Changing a minibinder against an Alphaproteobacteria hydrolase

Our target is a hydrolase from Alphaproteobacteria: MSRPTLIPVADAARAPAPPTPGGTGEEAVDTLARTLWGEARGEPVRGIEAVAAVIVNRVRAAERRGGFWWGGSVVAVCRKPYQFSCWNADDPNRPQLLAVTAADPVFATCLRVARRAVAGLLPDPTGGATHYHALGLHPDWAAGHTPSAEIGRHLFYTTTE

We start from this minibinder: MEPEYFLIIQEANGITYGLYAVVDPRGRIVFLYPIGITPAKLRFLRRRQREYRRLVRDYLRRR

A model of the two together, with the target as the first chain:
Amino acid sequence: MSRPTLIPVADAARAPAPPTPGGTGEEAVDTLARTLWGEARGEPVRGIEAVAAVIVNRVRAAERRGGFWWGGSVVAVCRKPYQFSCWNADDPNRPQLLAVTAADPVFATCLRVARRAVAGLLPDPTGGATHYHALGLHPDWAAGHTPSAEIGRHLFYTTTE
Amino acid sequence: MEPEYFLIIQEANGITYGLYAVVDPRGRIVFLYPIGITPAKLRFLRRRQREYRRLVRDYLRRR
């Protein structure tokens, strides 16, 4: 077991601009769809929509603040290290995440939801949530807070303070 | 004052663990676990929270 490493996150108010290679709505839709598949492929469609809403809410919060630690674009939020574990290099589902196509009916659903979310046309079933966890987990950040929604097998939260 | 954010990374048994620590202006530390974290990974990180709190507090004291 190695010694833990502490890495300060750059000042959230001055967080760098999102990555620009490709720089299109297509990249945002694809990245979001894969994140939804990795996080919520076993959920009902409403649960997939709820996770998408959390990601959009994080982007909106960062826009209002002029930047924030979790990223300021759909791609940046989805790819933030150790936020969505499906993107971690050592995650056993990473090869499948990268390979899945619209031939998979669940991924096709994730693509439809992602297109609506990126276009700003997805209703938010979570009440503005920026955090969630699976039922049965009890993360410390959730202690003392009331979920704003329970959708599928997840609890959603608008505040963690 | 704005909260401060830290990424904590630890490797054990070929698995890399990561979590964020948020320090509010009053100095309280809250851990933000990866979304979609498994119960086993959550248990591992929780057992080490005292060490992670010390790591953050030591950093803040010394800068």

Every structure and every effect on binding here is computed, not measured.

When you put Ile8→Leu into the binder, predicted affinity holds about level. In the binder's first strand, isoleucine rests against target Leu6, and leucine reaches target Pro4 as well. Elsewhere, some packing is gained and some lost, perhaps an even trade. The starting design remains our reference, the best so far, on which each candidate is built.

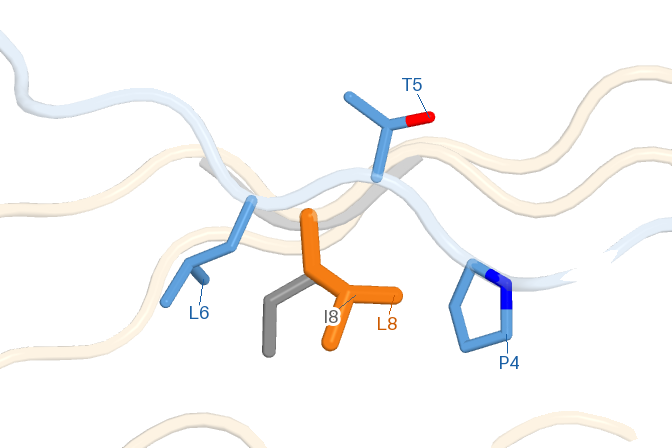
Ile8→Leu beside target Pro4, Thr5 and Leu6, with the old side chain gray, the new one orange and target residues blue. Throughout, dashed lines are the polar contacts of just the one model drawn; the text counts only contacts that most of the models share.

With Gly18→Ser, predicted binding suffers badly. This second-strand glycine only grazes target Tyr82. Serine presses against it, but binder Pro34 loses Tyr82 and binder Tyr20 loses target Gln83. Even a small side chain may crowd this spot, so glycine stays.

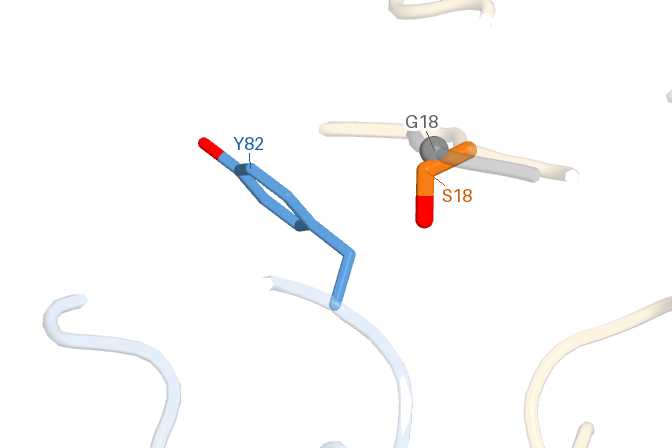
Gly18→Ser beside target Tyr82.

Ile9→Tyr is expected to lower affinity sharply. Binder Ile9 pairs its backbone with target Thr5 and fits against target Ile7 and Tyr82. The candidate cannot be placed reliably on the target, so we can only suspect that the ring is too bulky. We keep isoleucine.

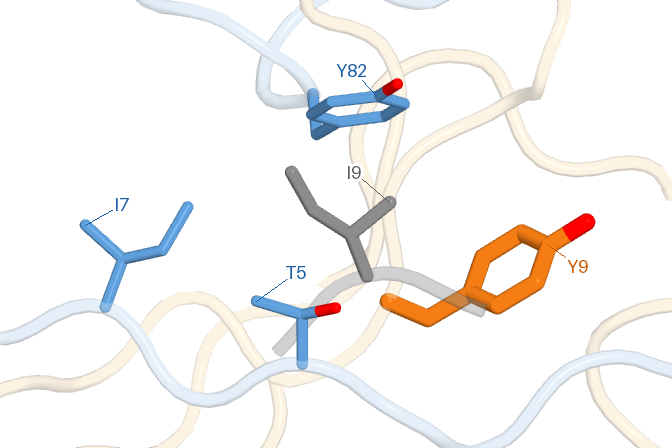
Ile9→Tyr, overlaid on the reference pose, with target Thr5, Ile7 and Tyr82.

Ile15→Arg/Arg46→Gln leaves the modelled hold on the target far looser than the reference's. Binder Ile15, in the second strand, hardly meets target Asp90, whereas Arg46, in the binder's helix, hydrogen-bonds to the backbone of target His138 and forms a salt bridge with Asp140. Losing that charge pair could be costly, but with no trustworthy pose and both changes made together, we cannot assign blame. Both are dropped.

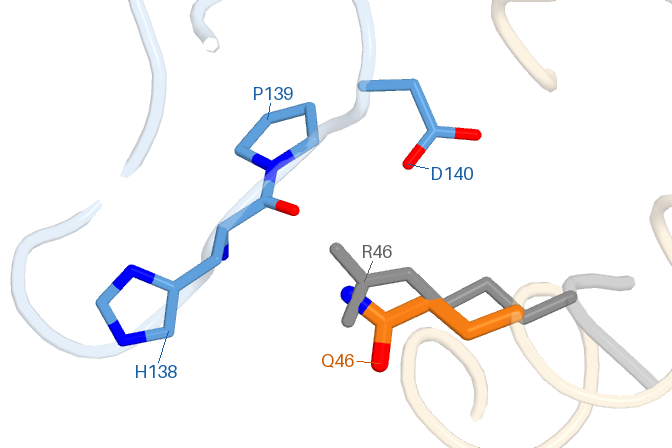
Arg46→Gln, overlaid on the reference pose, with target His138, Pro139 and Asp140.

When you put Glu2→Trp/Tyr33→Phe into the binder, predicted affinity falls steeply. Both are loop positions: Glu2 forms a salt bridge with target Arg65, and Tyr33 lies on target Pro139 and hydrogen-bonds to Asp140. The replacements lack the charge and the hydroxyl for those polar links, though the candidate's placement is too uncertain to show what matters. The reference stands.

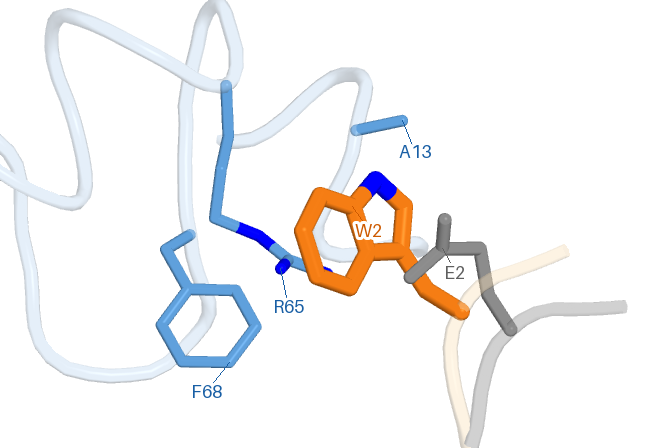
Glu2→Trp, overlaid on the reference pose, with target Ala13, Arg65 and Phe68.

With Leu42→Met, predicted binding improves. Either side chain reaches from the helix to target Leu137, and binder Glu2 actually loses its salt bridge, so the contacts don't explain the gain. Perhaps flexible, unbranched methionine settles more comfortably here. This candidate becomes the reference.

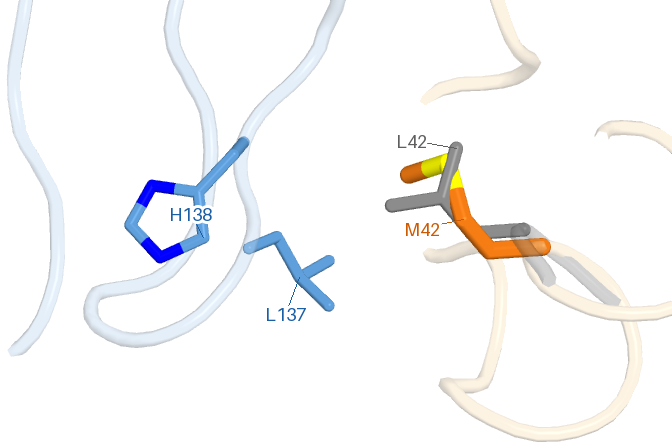
Leu42→Met beside target Leu137 and His138.

Phe31→Val is expected to lower affinity. From the binder's third strand, phenylalanine brushes target Asp140 and Trp141, while valine makes no lasting contact. The ring may matter through that light touch or by supporting the binder's own fold, and we retain it.

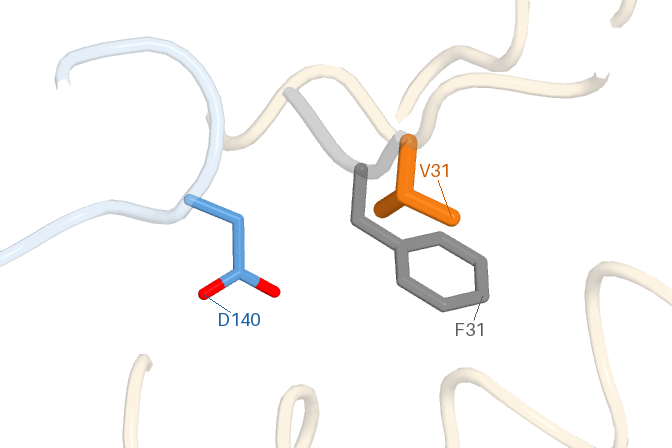
Phe31→Val beside target Asp140.

Val56→Ile leaves the modelled hold tighter. At this helix position, valine scarcely reaches target Leu6, and isoleucine, one carbon larger, sits against it. Binder Ile8 gives up its contact with Leu6, while binder Met42 picks up target His138. Better hydrophobic filling is a plausible reason, and the reference now carries both Met42 and Ile56.

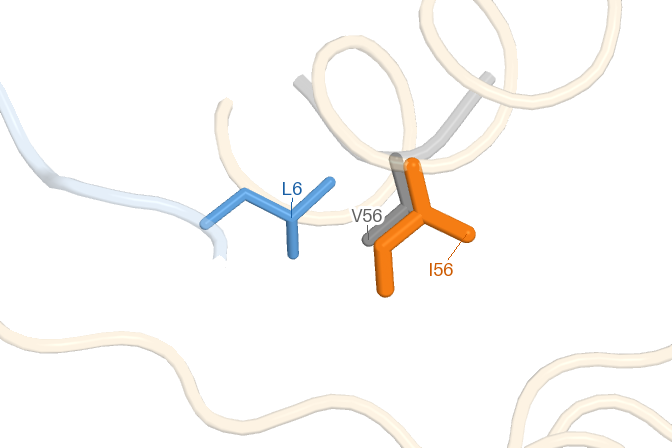
Val56→Ile beside target Leu6.

When you put Glu11→Gln into the binder, predicted affinity falls. This first-strand residue hydrogen-bonds to target Ser2 through its backbone, before and after, so the contacts offer no explanation. The negative charge may contribute in some other way. Glutamate stays.

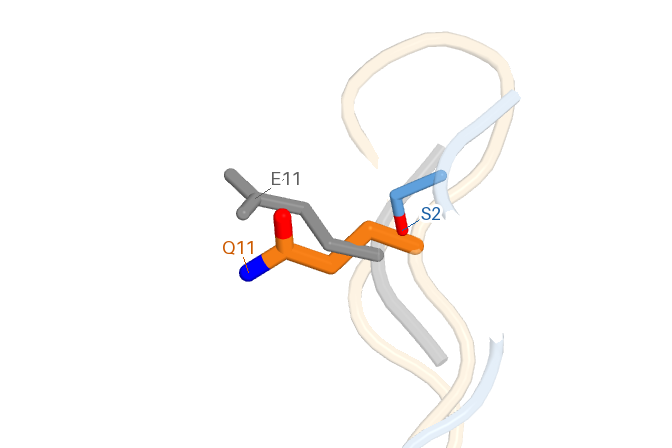
Glu11→Gln beside target Ser2.

As for Phe31→Tyr, predicted binding suffers greatly. We have added only a hydroxyl to a ring at the edge of target Asp140 and Trp141, yet no dependable pose emerges. Taken with valine, this suggests that the position is particular about size and shape. We stay with phenylalanine.

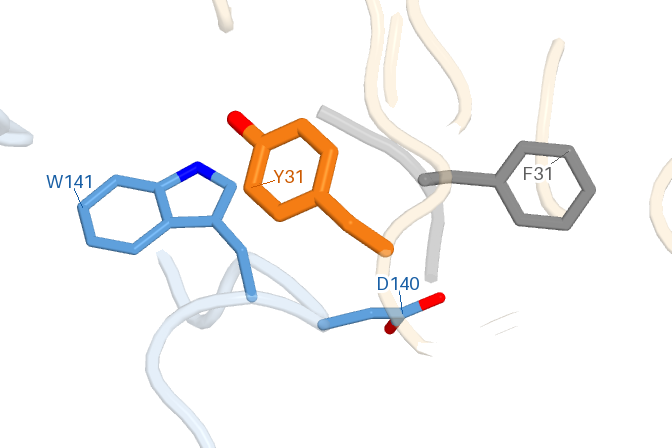
Phe31→Tyr, overlaid on the reference pose, with target Asp140 and Trp141.

Met42→Ser is expected to lower affinity a great deal. In the current reference, methionine lies across target His138 and Pro139; serine merely skims Leu137. New contacts from binder Tyr33 to target Trp141 and binder Pro34 to target Gln83 don't compensate. This target loop seems to favor a long, nonpolar partner, so methionine remains.

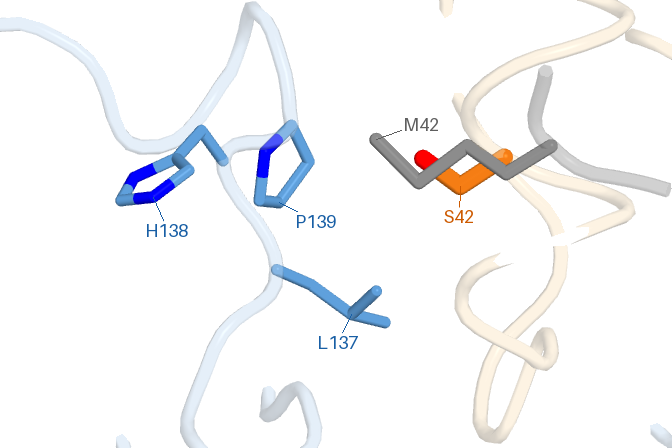
Met42→Ser beside target Leu137, His138 and Pro139.

Phe31→Trp/Gly36→Lys leaves the computed hold much looser. Binder Phe31 sits at the fringe of target Asp140 and Trp141, and Gly36, in a binder loop, just reaches target Glu39 and Ser85. Both changes add bulk, and the candidate finds no convincing position on the target. A poor fit for tryptophan would agree with what we have seen at position 31, but lysine could equally be responsible. Neither is kept.

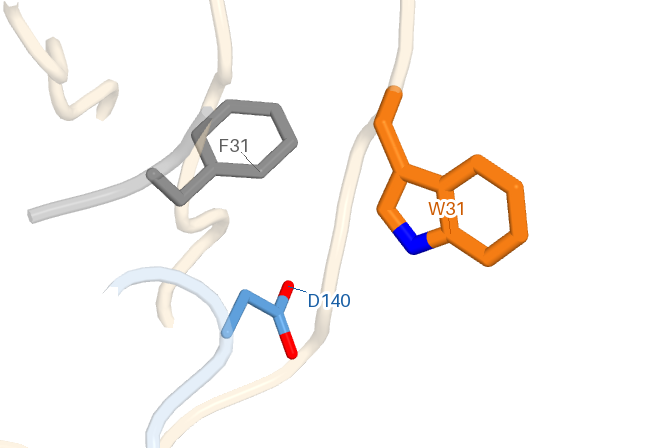
Phe31→Trp, overlaid on the reference pose, with target Asp140.

When you put Leu55→Tyr into the binder, predicted affinity falls. Leucine, in the binder's helix, touches target Pro4 and Leu6. Tyrosine keeps Pro4 and adds a hydrogen bond to target Arg3, but lets go of Leu6, and binder Tyr20 loses target Gln83. The new bond apparently doesn't repay the lost packing, and the reference is unchanged.

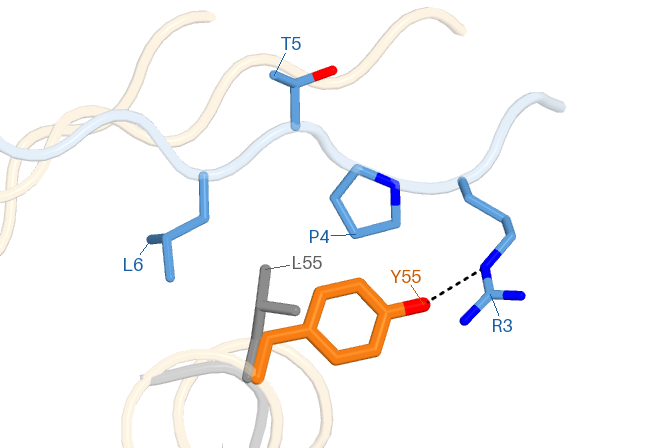
Leu55→Tyr beside target Arg3, Pro4, Thr5 and Leu6.

With Leu7→Phe/Ile9→Asn, predicted binding suffers heavily. Both first-strand positions keep their backbone pairing with the target, and phenylalanine meets target Ile7 and Tyr82 as leucine does. Polar asparagine, however, loses the packing that isoleucine makes with those same residues. That points toward position 9, though neither change is tried alone. We discard the pair.

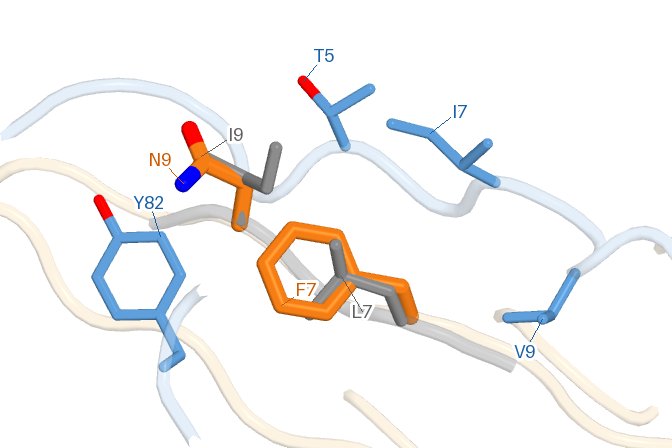
Leu7→Phe/Ile9→Asn beside target Thr5, Ile7, Val9 and Tyr82.

Leu32→Gly is expected to lower affinity severely. From a binder loop, leucine leans on target Trp69 and Trp141. Glycine, with no side chain, manages only a faint touch on target Gln83 and Trp141. It probably leaves those aromatic surfaces uncovered, and may slacken the loop too. Leucine stays.

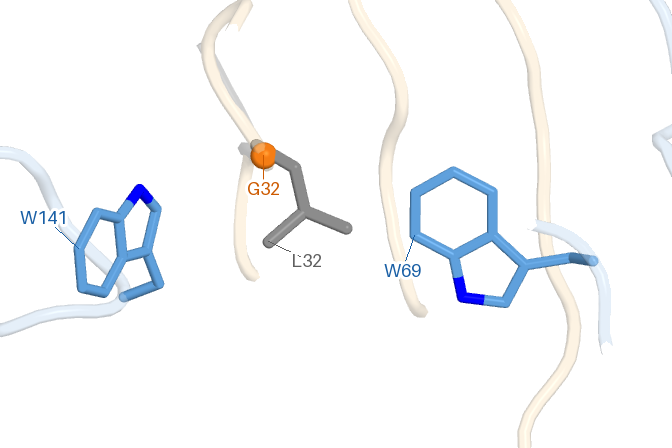
Leu32→Gly beside target Trp69 and Trp141.

Val30→Thr/Ile35→Pro leaves the modelled hold tighter than the reference's. In the third strand, threonine rests on target Trp141, as valine does. In the following loop, proline, which has no backbone NH, gives up isoleucine's hydrogen bond to target Gln83 but nestles against that residue, while keeping target Phe84 and Tyr132. Nearby, the backbone of binder Tyr33 gains a hydrogen bond to target Trp141, and binder Pro34 gains contact with Gln83. Proline may stiffen the loop in a useful shape, but we cannot separate its effect from threonine's. Both are carried forward.

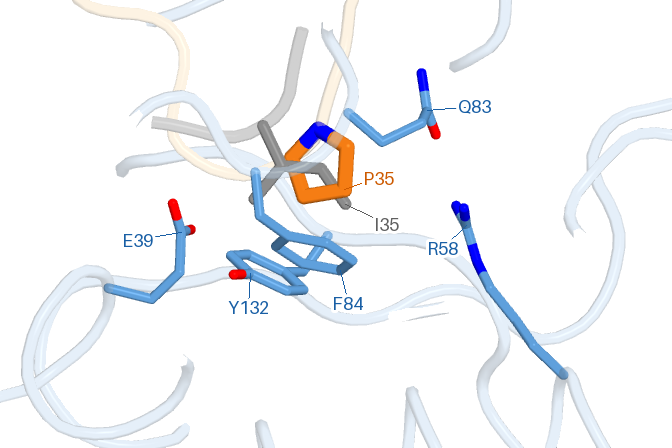
Ile35→Pro beside target Glu39, Arg58, Gln83, Phe84 and Tyr132.

Our best design overall therefore carries Val30→Thr/Ile35→Pro/Leu42→Met/Val56→Ile. It is predicted to bind far better than the starting design, and its interface is modelled with confidence. Here is its sequence: MEPEYFLIIQEANGITYGLYAVVDPRGRITFLYPPGITPAKMRFLRRRQREYRRLIRDYLRRR

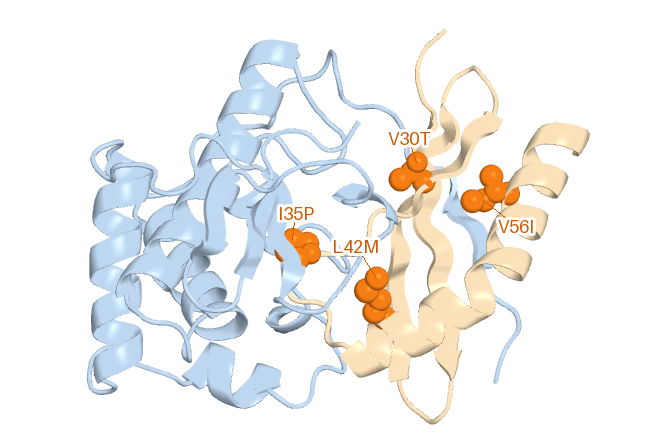
The whole final complex, with the target pale blue, the binder pale orange and the side chains that differ from the start as orange spheres.

So what does this target want from a binder? The predictions favor a strand that pairs with the target's N-terminal stretch through the backbones of binder positions 5, 7, 9 and 11. Along it, they prefer isoleucine at 9, against target Ile7 and Tyr82, and glutamate over glutamine at 11. From the helix, they favor aliphatic side chains over target Leu6, supplied by binder Leu55 and Ile56.

Around target Leu137 to Trp141, they favor a long, nonpolar methionine at binder position 42, phenylalanine at 31, and leucine at 32, which reaches target Trp69. The best design also keeps binder Tyr33 on target Pro139 and binder Arg46 paired with target Asp140, and adds Thr30 with Pro35, although none of these is tested on its own.

The predictions argue against crowding target Tyr82, whether with serine in place of binder Gly18 or tyrosine at binder position 9. They also discourage shrinking the side chains at 32 and 42, changing the size of the ring at 31, and trading hydrophobic packing at 55 for a hydrogen bond.